# Worked questions on a minibinder for RecX

Begin with an arginine on one of the target's helices. It carries a positive charge, yet it lies beside a small alanine that offers only a nonpolar surface, so a binder here has to satisfy both. The target is the regulatory protein RecX from Xanthomonadaceae, and the binder is a 92-residue minibinder. Everything said here about structure or binding comes from computer prediction, not from measurement.

Target sequence: MKKTTLSKREVSAAIGADGPPIIAAEHDDTGAEDAPVSSRRQRREVTPAQRALALLVRREHSRPELQRKLVVRGISDEDAAAAVETMAGAGWQDDRRFAAGLARARAMNGYGPVRIEAELATHGLPADVVTAAFHALEEDGESDWPARALDLLERRFDAGQLAADPAARRKAGDYLLRRGFGAEVLRTAIRQFCGR

Starting binder sequence: MEDEIKEKAKKILEEIEKKMNELKEIAKALLNLYRSENPSKEQRKILKDLAIKILRLMIELDDIYDFLQDKFGIDVPPDNYWEILIEIIRSQ

Here is the predicted structure of the unmutated complex.
């Protein structure tokens, strides 16, 4: 995966200048119709929809994120929007699936609900989509934010030190704040961590 | 040797925190402008879009910062910048 990934910066650059290479198996190419220089085969192949699909097979994307990536790669706003609509209509792109997946991935990586909401907000998702993502976490038993915050404390701090030292408790609270846990949740977790 | 690497990592974390503080001040100024200038509906959309862009940058810096802090254990001052940015973005 990594390598494929697209060394990919190069592919992106080629798309910016234009085009990715492919494939006629041998060396056809540039020949068949390939005019631009850094790009011997941009012409023959990659439509906006195909570029959108290539992004989506790597991971989920929100609609705005997918459109932005296409535009950055030189596709017009109009063609990018059409490609995104095509992907959404075919089920390859889905904002609800994206939001639920992002929320789960962040919770599993030790981020709290404030951070998850912030990341979802950068995608311009409707409130019902954001709410559904948090409901999916709850249905999976993964939205016990005090328990998740407590698990982070157990991995990084010493309970005896936090119990004895107010400065250590402030450091732990600051850590949880940066991970996206709200003040009430982090206080509950610290109290439970120290009070056992 | 380990001390040298940790010292260089500490300087990197300080630079990241410096940038984060600059973004935080911009976010506060943006929130103040949003609240006190009674912007039009169109101006609110522009300010919200800018707030989203700033939040995106902060998230990227925070990810780098957390990675380095995890590897080197360097503490940082408290910060609740998420609340500032969420308020801006939630606003109508």
């Amino acid at each position: 995966m990594k390598k494929t990934t697209l060394s990919k910066r190069e592919v992106s650059a080629a798309i910016g200048a234009d085009g990715p290479p492919i494939i006629a198996a041998e060396h056809d190419d540039t020949g068949a119709e390939d005019a631009p220089v850094s790009s011997r085969r941009q012409r023959r192949e990659v439509t906006p929809a195909q570029r959108a699909l290539a992004l989506l097979v790597r991971r989920e994307h929100s609609r705005p994120e997918l459109q932005r990536k296409l535009v950055v790669r030189g596709i017009s706003d109009e063609d990018a929007a059409a490609a995104v609509e095509t992907m959404a209509g075919a089920g390859w792109q889905d904002d609800r699936r994206f939001a639920a997946g992002l929320a789960r991935a962040r919770a599993m990586n030790g981020y709290g609900p404030v951070r998850i909401e912030a990341e979802l907000a950068t995608h311009g998702l409707p409130a019902d989509v954001v709410t559904a993502a948090f409901h999916a976490l709850e249905e999976d038993g993964e939205s016990d934010w005090p328990a998740r915050a407590l698990d982070l404390l157990e991995r990084r701090f010493d309970a005896g030190q936090l119990a004895a030292d107010p400065a250590a408790r402030r450091k732990a609270g600051d850590y949880l704040l940066r991970r996206g846990f709200g003040a009430e949740v982090l206080r509950t977790a610290i109290r439970q961590f120290c009070g056992r | 040797m380990e001390d040298e690497i940790k010292e260089k990592a500490k300087k990197i974390l300080e630079e990241i925190e410096k940038k984060m503080n600059e973004l935080k001040e911009i976010a506060k100024a943006l929130l103040n402008l949003y609240r006190s200038e009674n912007p039009s509906k169109e101006q609110r959309k522009i300010l919200k879009d800018l707030a989203i862009k700033i939040l995106r940058l902060m998230i990227e810096l925070d990810d780098i910062y957390d990675f380095l802090q995890d590897k080197f254990g360097i503490d940082v001052p408290p910060d609740n910048y998420w609340e500032i940015l969420i308020e801006i973005i939630r606003s109508q």

The arginine is the target's Arg115 and the alanine is Ala118. In the starting model, the binder's Asp62 and Asp63 form salt bridges with Arg115, while Leu55, Ile59, Trp82 and Ile86 pack against Ala118. Each mutant below is compared with the baseline, meaning the best design so far. The starting design is the first baseline.

## The helix 2 face at Ala118

Could p.Ile59Arg, on the binder's helix 2, weaken the interaction with the target?

Result: Yes, it is predicted to weaken it greatly, and the baseline stays. Ile59 packs on the target's Ala118 and Glu119. Arg59 has no position the model can trust. A likely reason is that a charged side chain is a poor partner for nonpolar Ala118.

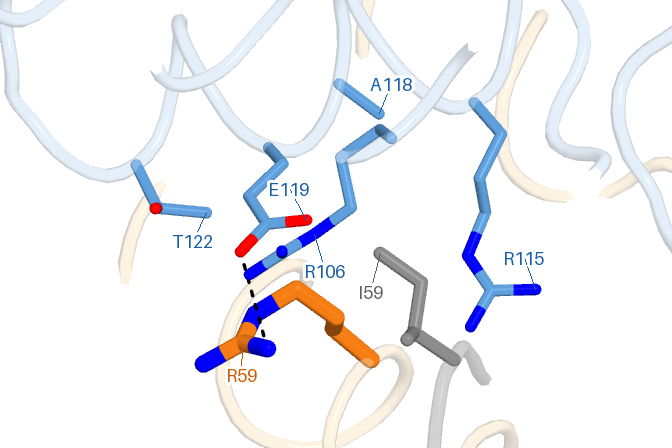
Close-up of p.Ile59Arg with the target's Arg106, Arg115, Ala118, Glu119 and Thr122; the old side chain is gray, the new one orange and the target's residues blue. Each close-up shows one of several predicted models, with close polar atoms joined by dashes; the text goes by what most predictions agree on, which may be fewer bonds.

Good or bad for binding: p.Ile59Leu, at the same helix 2 position?

Result: Neither good nor bad; predicted binding is about the same, and the baseline is kept. Leu59 still packs on Ala118 and Glu119 and also reaches Arg115. Leucine is as nonpolar as isoleucine and similar in size, which probably explains the small effect.

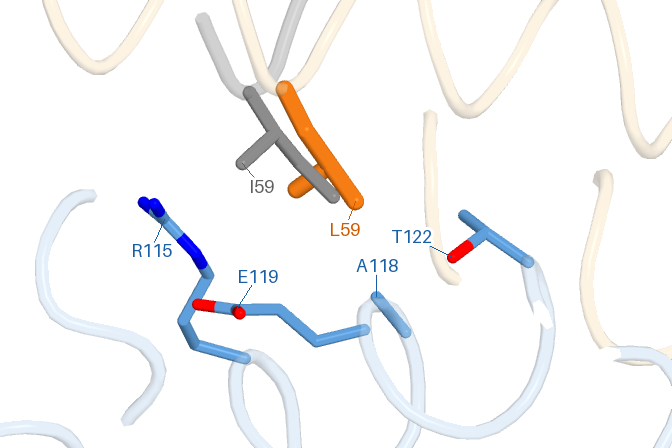
Close-up of p.Ile59Leu with the target's Arg115, Ala118, Glu119 and Thr122.

## The loop and its neighbouring helices

Comment on whether p.Pro77Met + p.Arg90Lys, in the loop before helix 3 and near that helix's end, favours or disfavours binding to the target.

Result: It does neither; the predicted change is negligible and the baseline stays. Pro77 has no steady contact, whereas Met77 packs on the target's Tyr175 and Arg178. Meanwhile the binder's Pro78 loses its packing on Asp174. Lys90 keeps the salt bridge that Arg90 makes with Glu117, as expected when one positive charge replaces another.

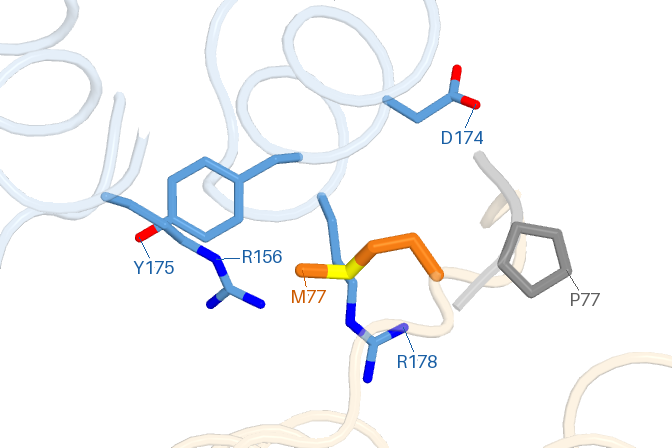
Close-up of p.Pro77Met with the target's Arg156, Asp174, Tyr175 and Arg178, the old binder laid onto the new pose.

Does p.Ile59Asn + p.Tyr65Asp, both on helix 2, sacrifice binding strength?

Result: Yes, the model expects strength to be sacrificed, and the baseline is unchanged. Ile59 packs on Ala118 and Glu119, and Tyr65 packs on the target's Arg178. Neither new side chain is placed reliably. Both replacements trade a large packing surface for a smaller, more polar one, a plausible cause, but the mutant cannot say which matters more.

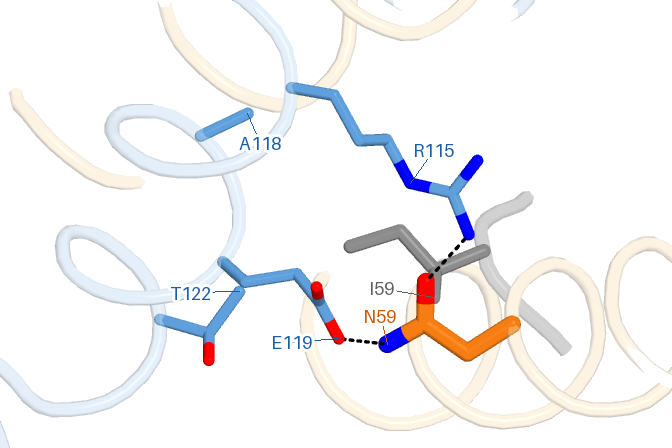
Close-up of p.Ile59Asn with the target's Arg115, Ala118, Glu119 and Thr122.

Could p.Leu55Phe + p.Asp66Glu, again both on helix 2, weaken the interaction with the target?

Result: Yes, it is predicted to weaken it, so the baseline remains. Leu55 packs on the target's Ala118 and Thr122, and Asp66 forms a salt bridge with Arg179. The model is unsure of both new side chains. Each is larger than the one it replaces, so crowding is possible, but the two effects are not separated.

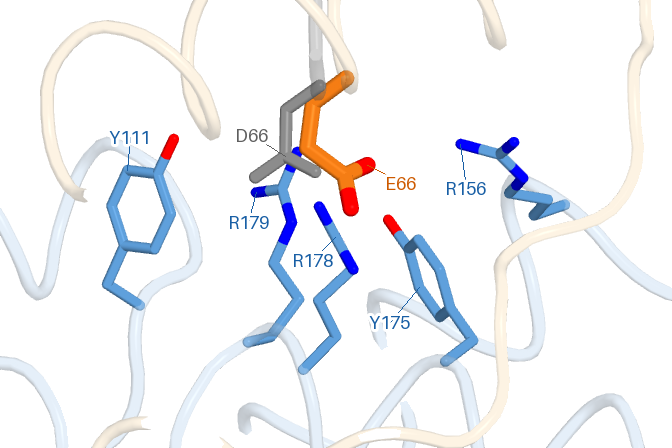
Close-up of p.Asp66Glu with the target's Tyr111, Arg156, Tyr175, Arg178 and Arg179.

Good or bad for binding: p.Ile89Met, near the end of helix 3?

Result: Bad, according to the prediction; the baseline stands. Ile89 packs on the target's Ala121, while Met89 cannot be placed with confidence. Methionine is also nonpolar, so polarity is not the issue; its longer, more flexible side chain may fit less well.

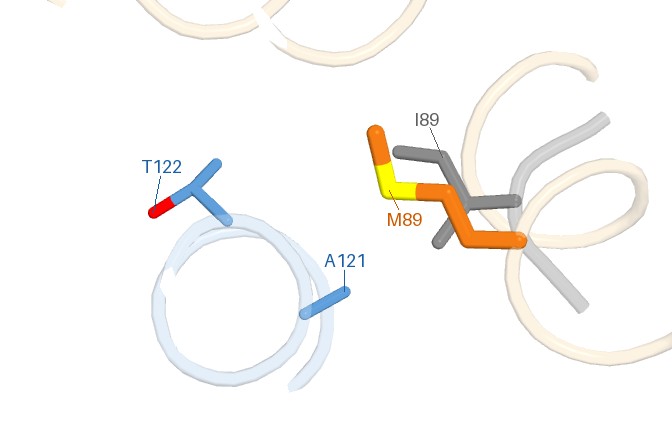
Close-up of p.Ile89Met with the target's Ala121 and Thr122, the mutant laid onto the earlier design's pose.

Comment on whether p.Pro77Val, in the loop, favours or disfavours binding to the target.

Result: It does neither; binding is modelled as much the same, and the baseline stays. Val77 gains packing on the target's Asp174 and Arg178, but neighbouring Pro78 gives up its own packing on Asp174. The gain and the loss may roughly cancel.

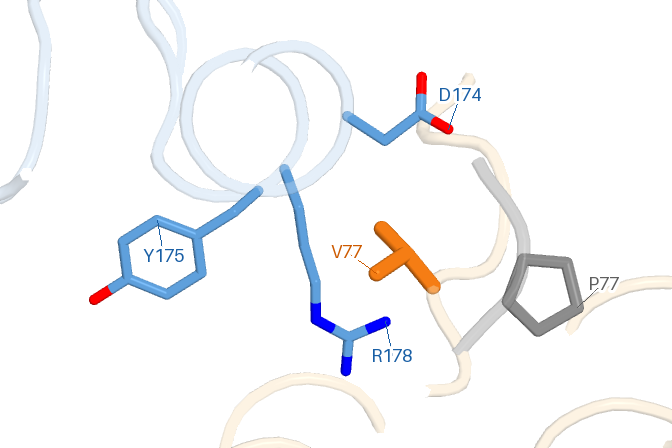
Close-up of p.Pro77Val with the target's Asp174, Tyr175 and Arg178.

Does p.Asp75Asn, also in the loop, sacrifice binding strength?

Result: No, predicted strength improves by a large margin, and this mutant becomes the baseline. Asp75 packs on the target's Lys171 and forms a salt bridge with it; Asn75 makes only slight contact with Lys171 and Asp174. The contact list alone would not suggest a gain. One possible reason is that neutral asparagine avoids placing a negative charge near Asp174.

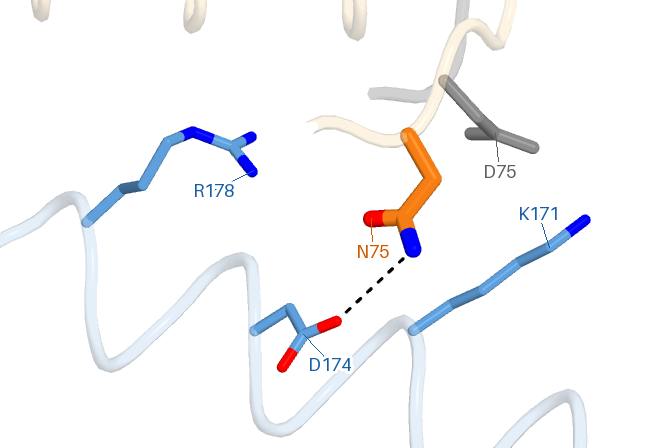
Close-up of p.Asp75Asn with the target's Lys171, Asp174 and Arg178.

## The charged rim: Arg115, Glu117 and Arg178

Could p.Ile59Met + p.Arg90Tyr, on helices 2 and 3, weaken the interaction with the target?

Result: Yes, it is predicted to weaken it severely, and the Asn75 baseline is retained. Met59 keeps the packing on Ala118 and Glu119 and adds Arg115. Arg90 loses its salt bridge with Glu117 and its packing on Val130, but Tyr90 packs on Ala121 and Ala127, and its side chain hydrogen-bonds to the backbone of Leu125. These contacts do not explain so large a drop, and neither replacement can be singled out.

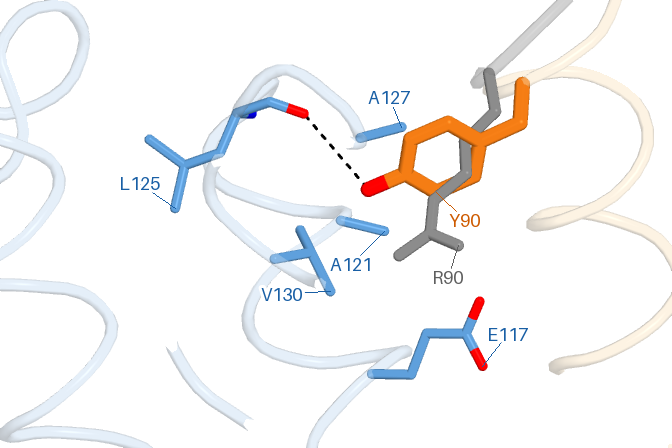
Close-up of p.Arg90Tyr with the target's Glu117, Ala121, Leu125, Ala127 and Val130.

Good or bad for binding: p.Asp63Gly, on helix 2?

Result: Bad, by prediction; the baseline does not change. Asp63 forms a salt bridge with the target's Arg115, and Gly63 has no steady contact. Asn75 now packs on Lys171, which evidently does not compensate. Losing a negative charge opposite an arginine is the likely reason.

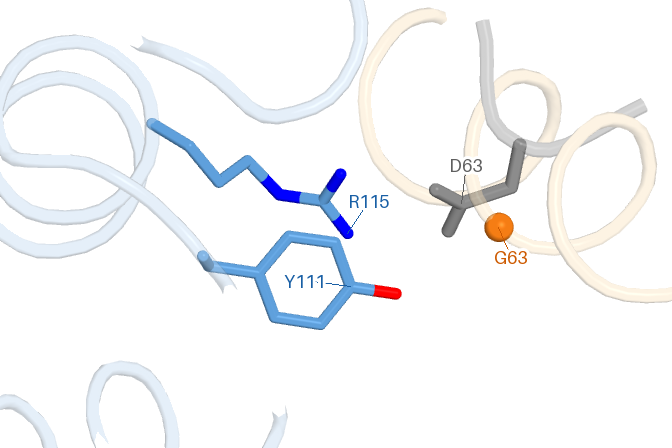
Close-up of p.Asp63Gly with the target's Tyr111 and Arg115.

Comment on whether p.Leu57Glu + p.Gln69Glu, both on helix 2, favours or disfavours binding to the target.

Result: It is expected to disfavour binding, and the baseline stays. Residue 57 has no steady target contact before or after. Gln69 hydrogen-bonds to the target's Arg178; Glu69 forms a salt bridge with it and packs on Tyr175. The binder's Asp62 gains a salt bridge with Arg115 but loses its packing on Arg178. The contacts leave the decline unexplained.

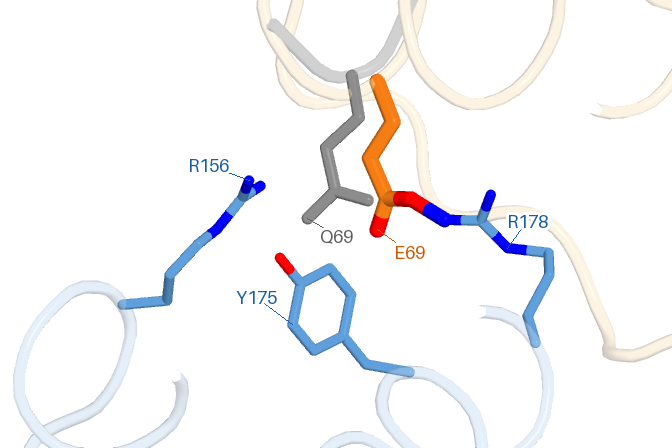
Close-up of p.Gln69Glu with the target's Arg156, Tyr175 and Arg178, the old binder laid onto the new pose.

Does p.Asp62Asn + p.Gln69Glu, two helix 2 replacements beside Arg178, sacrifice binding strength?

Result: No, strength is predicted to improve, and this mutant becomes the baseline. Asn62 keeps the packing on the target's Arg178 and adds a side-chain hydrogen bond to that residue's backbone. Glu69 turns a hydrogen bond with Arg178 into a salt bridge. Opposite charges suit each other here, but the gain belongs to the pair, since neither replacement is tested alone.

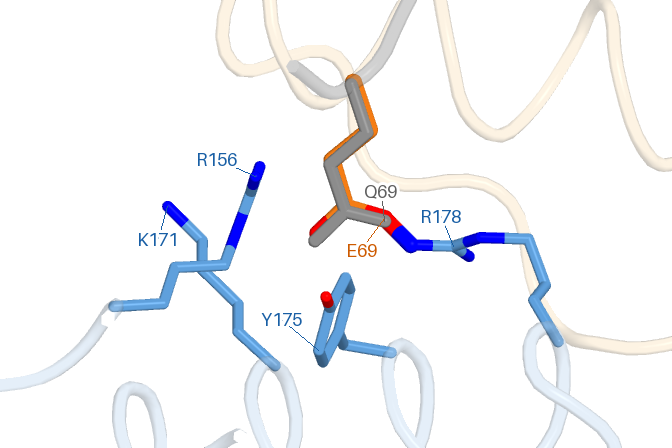
Close-up of p.Gln69Glu with the target's Arg156, Lys171, Tyr175 and Arg178.

## Ile59 again, with its charged neighbours

Could p.Ile59Gly, on helix 2, weaken the interaction with the target?

Result: Yes, the model expects it to be much weaker, and the baseline is kept. Ile59 now packs on the target's Arg115, Ala118 and Glu119. With glycine the model offers no dependable placement. Glycine has almost no side chain, so lost packing is the probable cause.

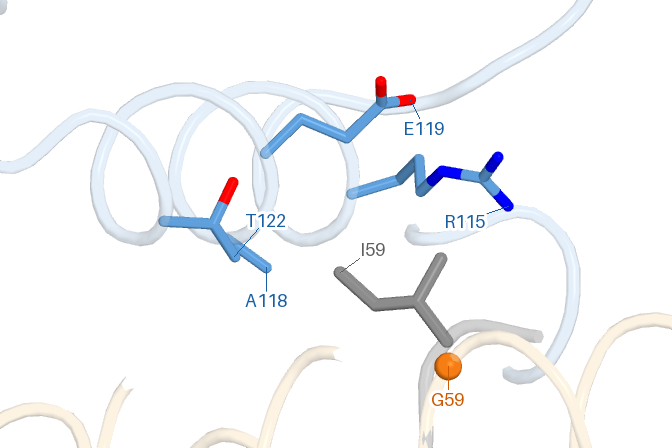
Close-up of p.Ile59Gly with the target's Arg115, Ala118, Glu119 and Thr122, the mutant laid onto the earlier design's pose.

Good or bad for binding: p.Ile59Met + p.Asp63Glu, one helical turn apart on helix 2?

Result: Bad, with a large predicted loss; the baseline remains. Met59 retains all three packing contacts, and Glu63 retains the salt bridge with Arg115. The binder shifts, however. Asp66 gains a hydrogen bond to the target's Tyr111 and Glu69 a salt bridge with Arg156, while Asn62 loses its packing on Arg178, Pro78 on Leu177 and Ile86 on Glu117. The shift may matter, but its cause cannot be assigned to either replacement.

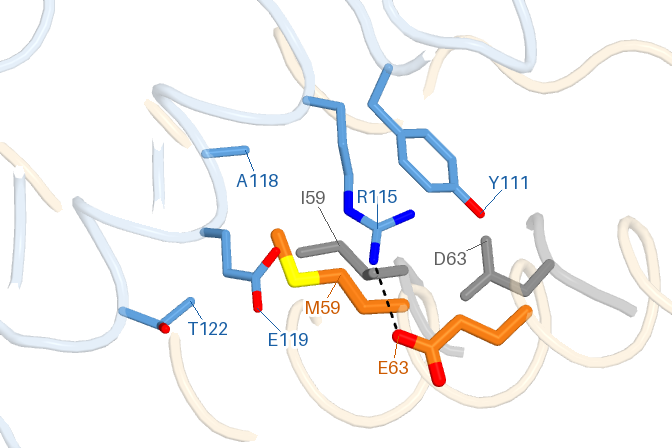
Close-up of p.Ile59Met + p.Asp63Glu with the target's Tyr111, Arg115, Ala118, Glu119 and Thr122.

Comment on whether p.Glu69Gln + p.Arg90Tyr, on helices 2 and 3, favours or disfavours binding to the target.

Result: It does neither; predicted binding is about equal, and the baseline stays. Gln69 returns to a hydrogen bond with the target's Arg178. Tyr90 gives up the salt bridge with Glu117 but packs on Ala121 and Ala127 and hydrogen-bonds to the backbone of Leu125. Tyrosine's aromatic surface may make up for the lost charge. Tyr90 is thus not always harmful, which casts some suspicion on Met59 in the earlier mutant they shared.

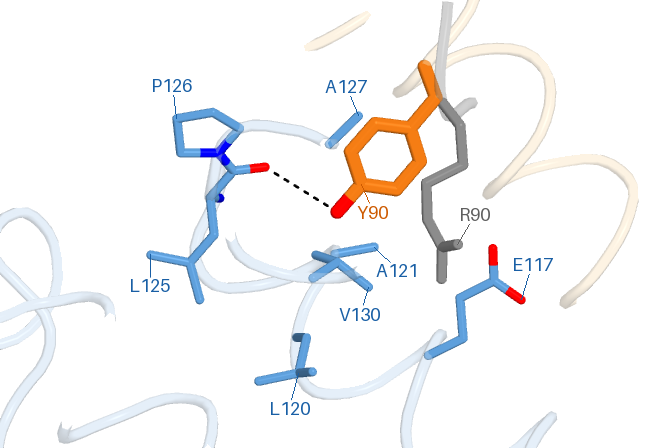
Close-up of p.Arg90Tyr with the target's Glu117, Leu120, Ala121, Leu125, Pro126, Ala127 and Val130.

## Helix 1 and the target's first helix

Does p.Ile16Glu + p.Ala29Glu, both on helix 1, sacrifice binding strength?

Result: No, strength is predicted to improve, and this mutant becomes the baseline. Ile16 has no steady contact, while Glu16 packs on the target's Pro21 and Ala24. Residue 29 touches nothing steadily in either version. The pose also shifts: Ala27 gains packing on Ile15, Leu31 on Val11 and Arg35 on Lys8, while Ile89 loses Ala121. The added helix 1 contacts may help, but the replacements are not separated.

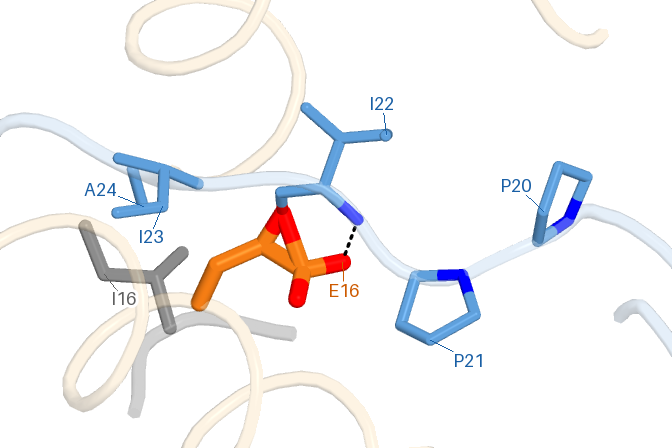
Close-up of p.Ile16Glu with the target's Pro20, Pro21, Ile22, Ile23 and Ala24, the old binder laid onto the new pose.

The best design overall is this last baseline, with Glu16, Glu29, Asn62, Glu69 and Asn75. It is predicted to bind far better than the starting design.

Final binder sequence: MEDEIKEKAKKILEEEEKKMNELKEIAKELLNLYRSENPSKEQRKILKDLAIKILRLMIELNDIYDFLEDKFGINVPPDNYWEILIEIIRSQ

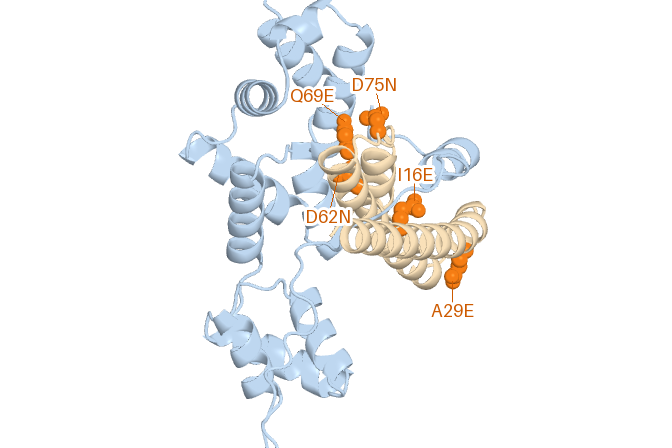
The whole final complex, with the target pale blue, the binder pale orange and the side chains that differ from the start shown as orange spheres.

## What this target wants from a binder

The predictions favor a nonpolar, branched side chain at position 59, against the target's Ala118. Isoleucine and leucine score alike, while arginine and glycine each fail alone. Asparagine and methionine appear only in weaker mutants with a second replacement, so the case against them is less certain. Leu55, Trp82 and Ile86 share this nonpolar patch; of these only Leu55 is varied, and not alone.

Around it, the target's arginines call for acidic or hydrogen-bonding partners. Asp63 faces Arg115, and losing its charge is costly. Asn62 with Glu69 suits Arg178, though Gln69 also holds up when paired with Tyr90. Asp66 and Asp70 pair with Arg179 and Arg156.

In the loop, the predictions favor neutral Asn75 over Asp75, even at the cost of a salt bridge to Lys171. Position 77 is tolerant. Near the end of helix 3, methionine at 89 is best avoided, while position 90 accepts lysine or tyrosine in some combinations.

Helix 1 offers nonpolar packing through Leu23, Ala27, Leu30 and Leu31 against the target's Ile15, with Leu31 also reaching Val11. Whether Glu16 or Glu29 drives the last gain remains open.

The broadest caution is that a longer contact list does not guarantee a better prediction.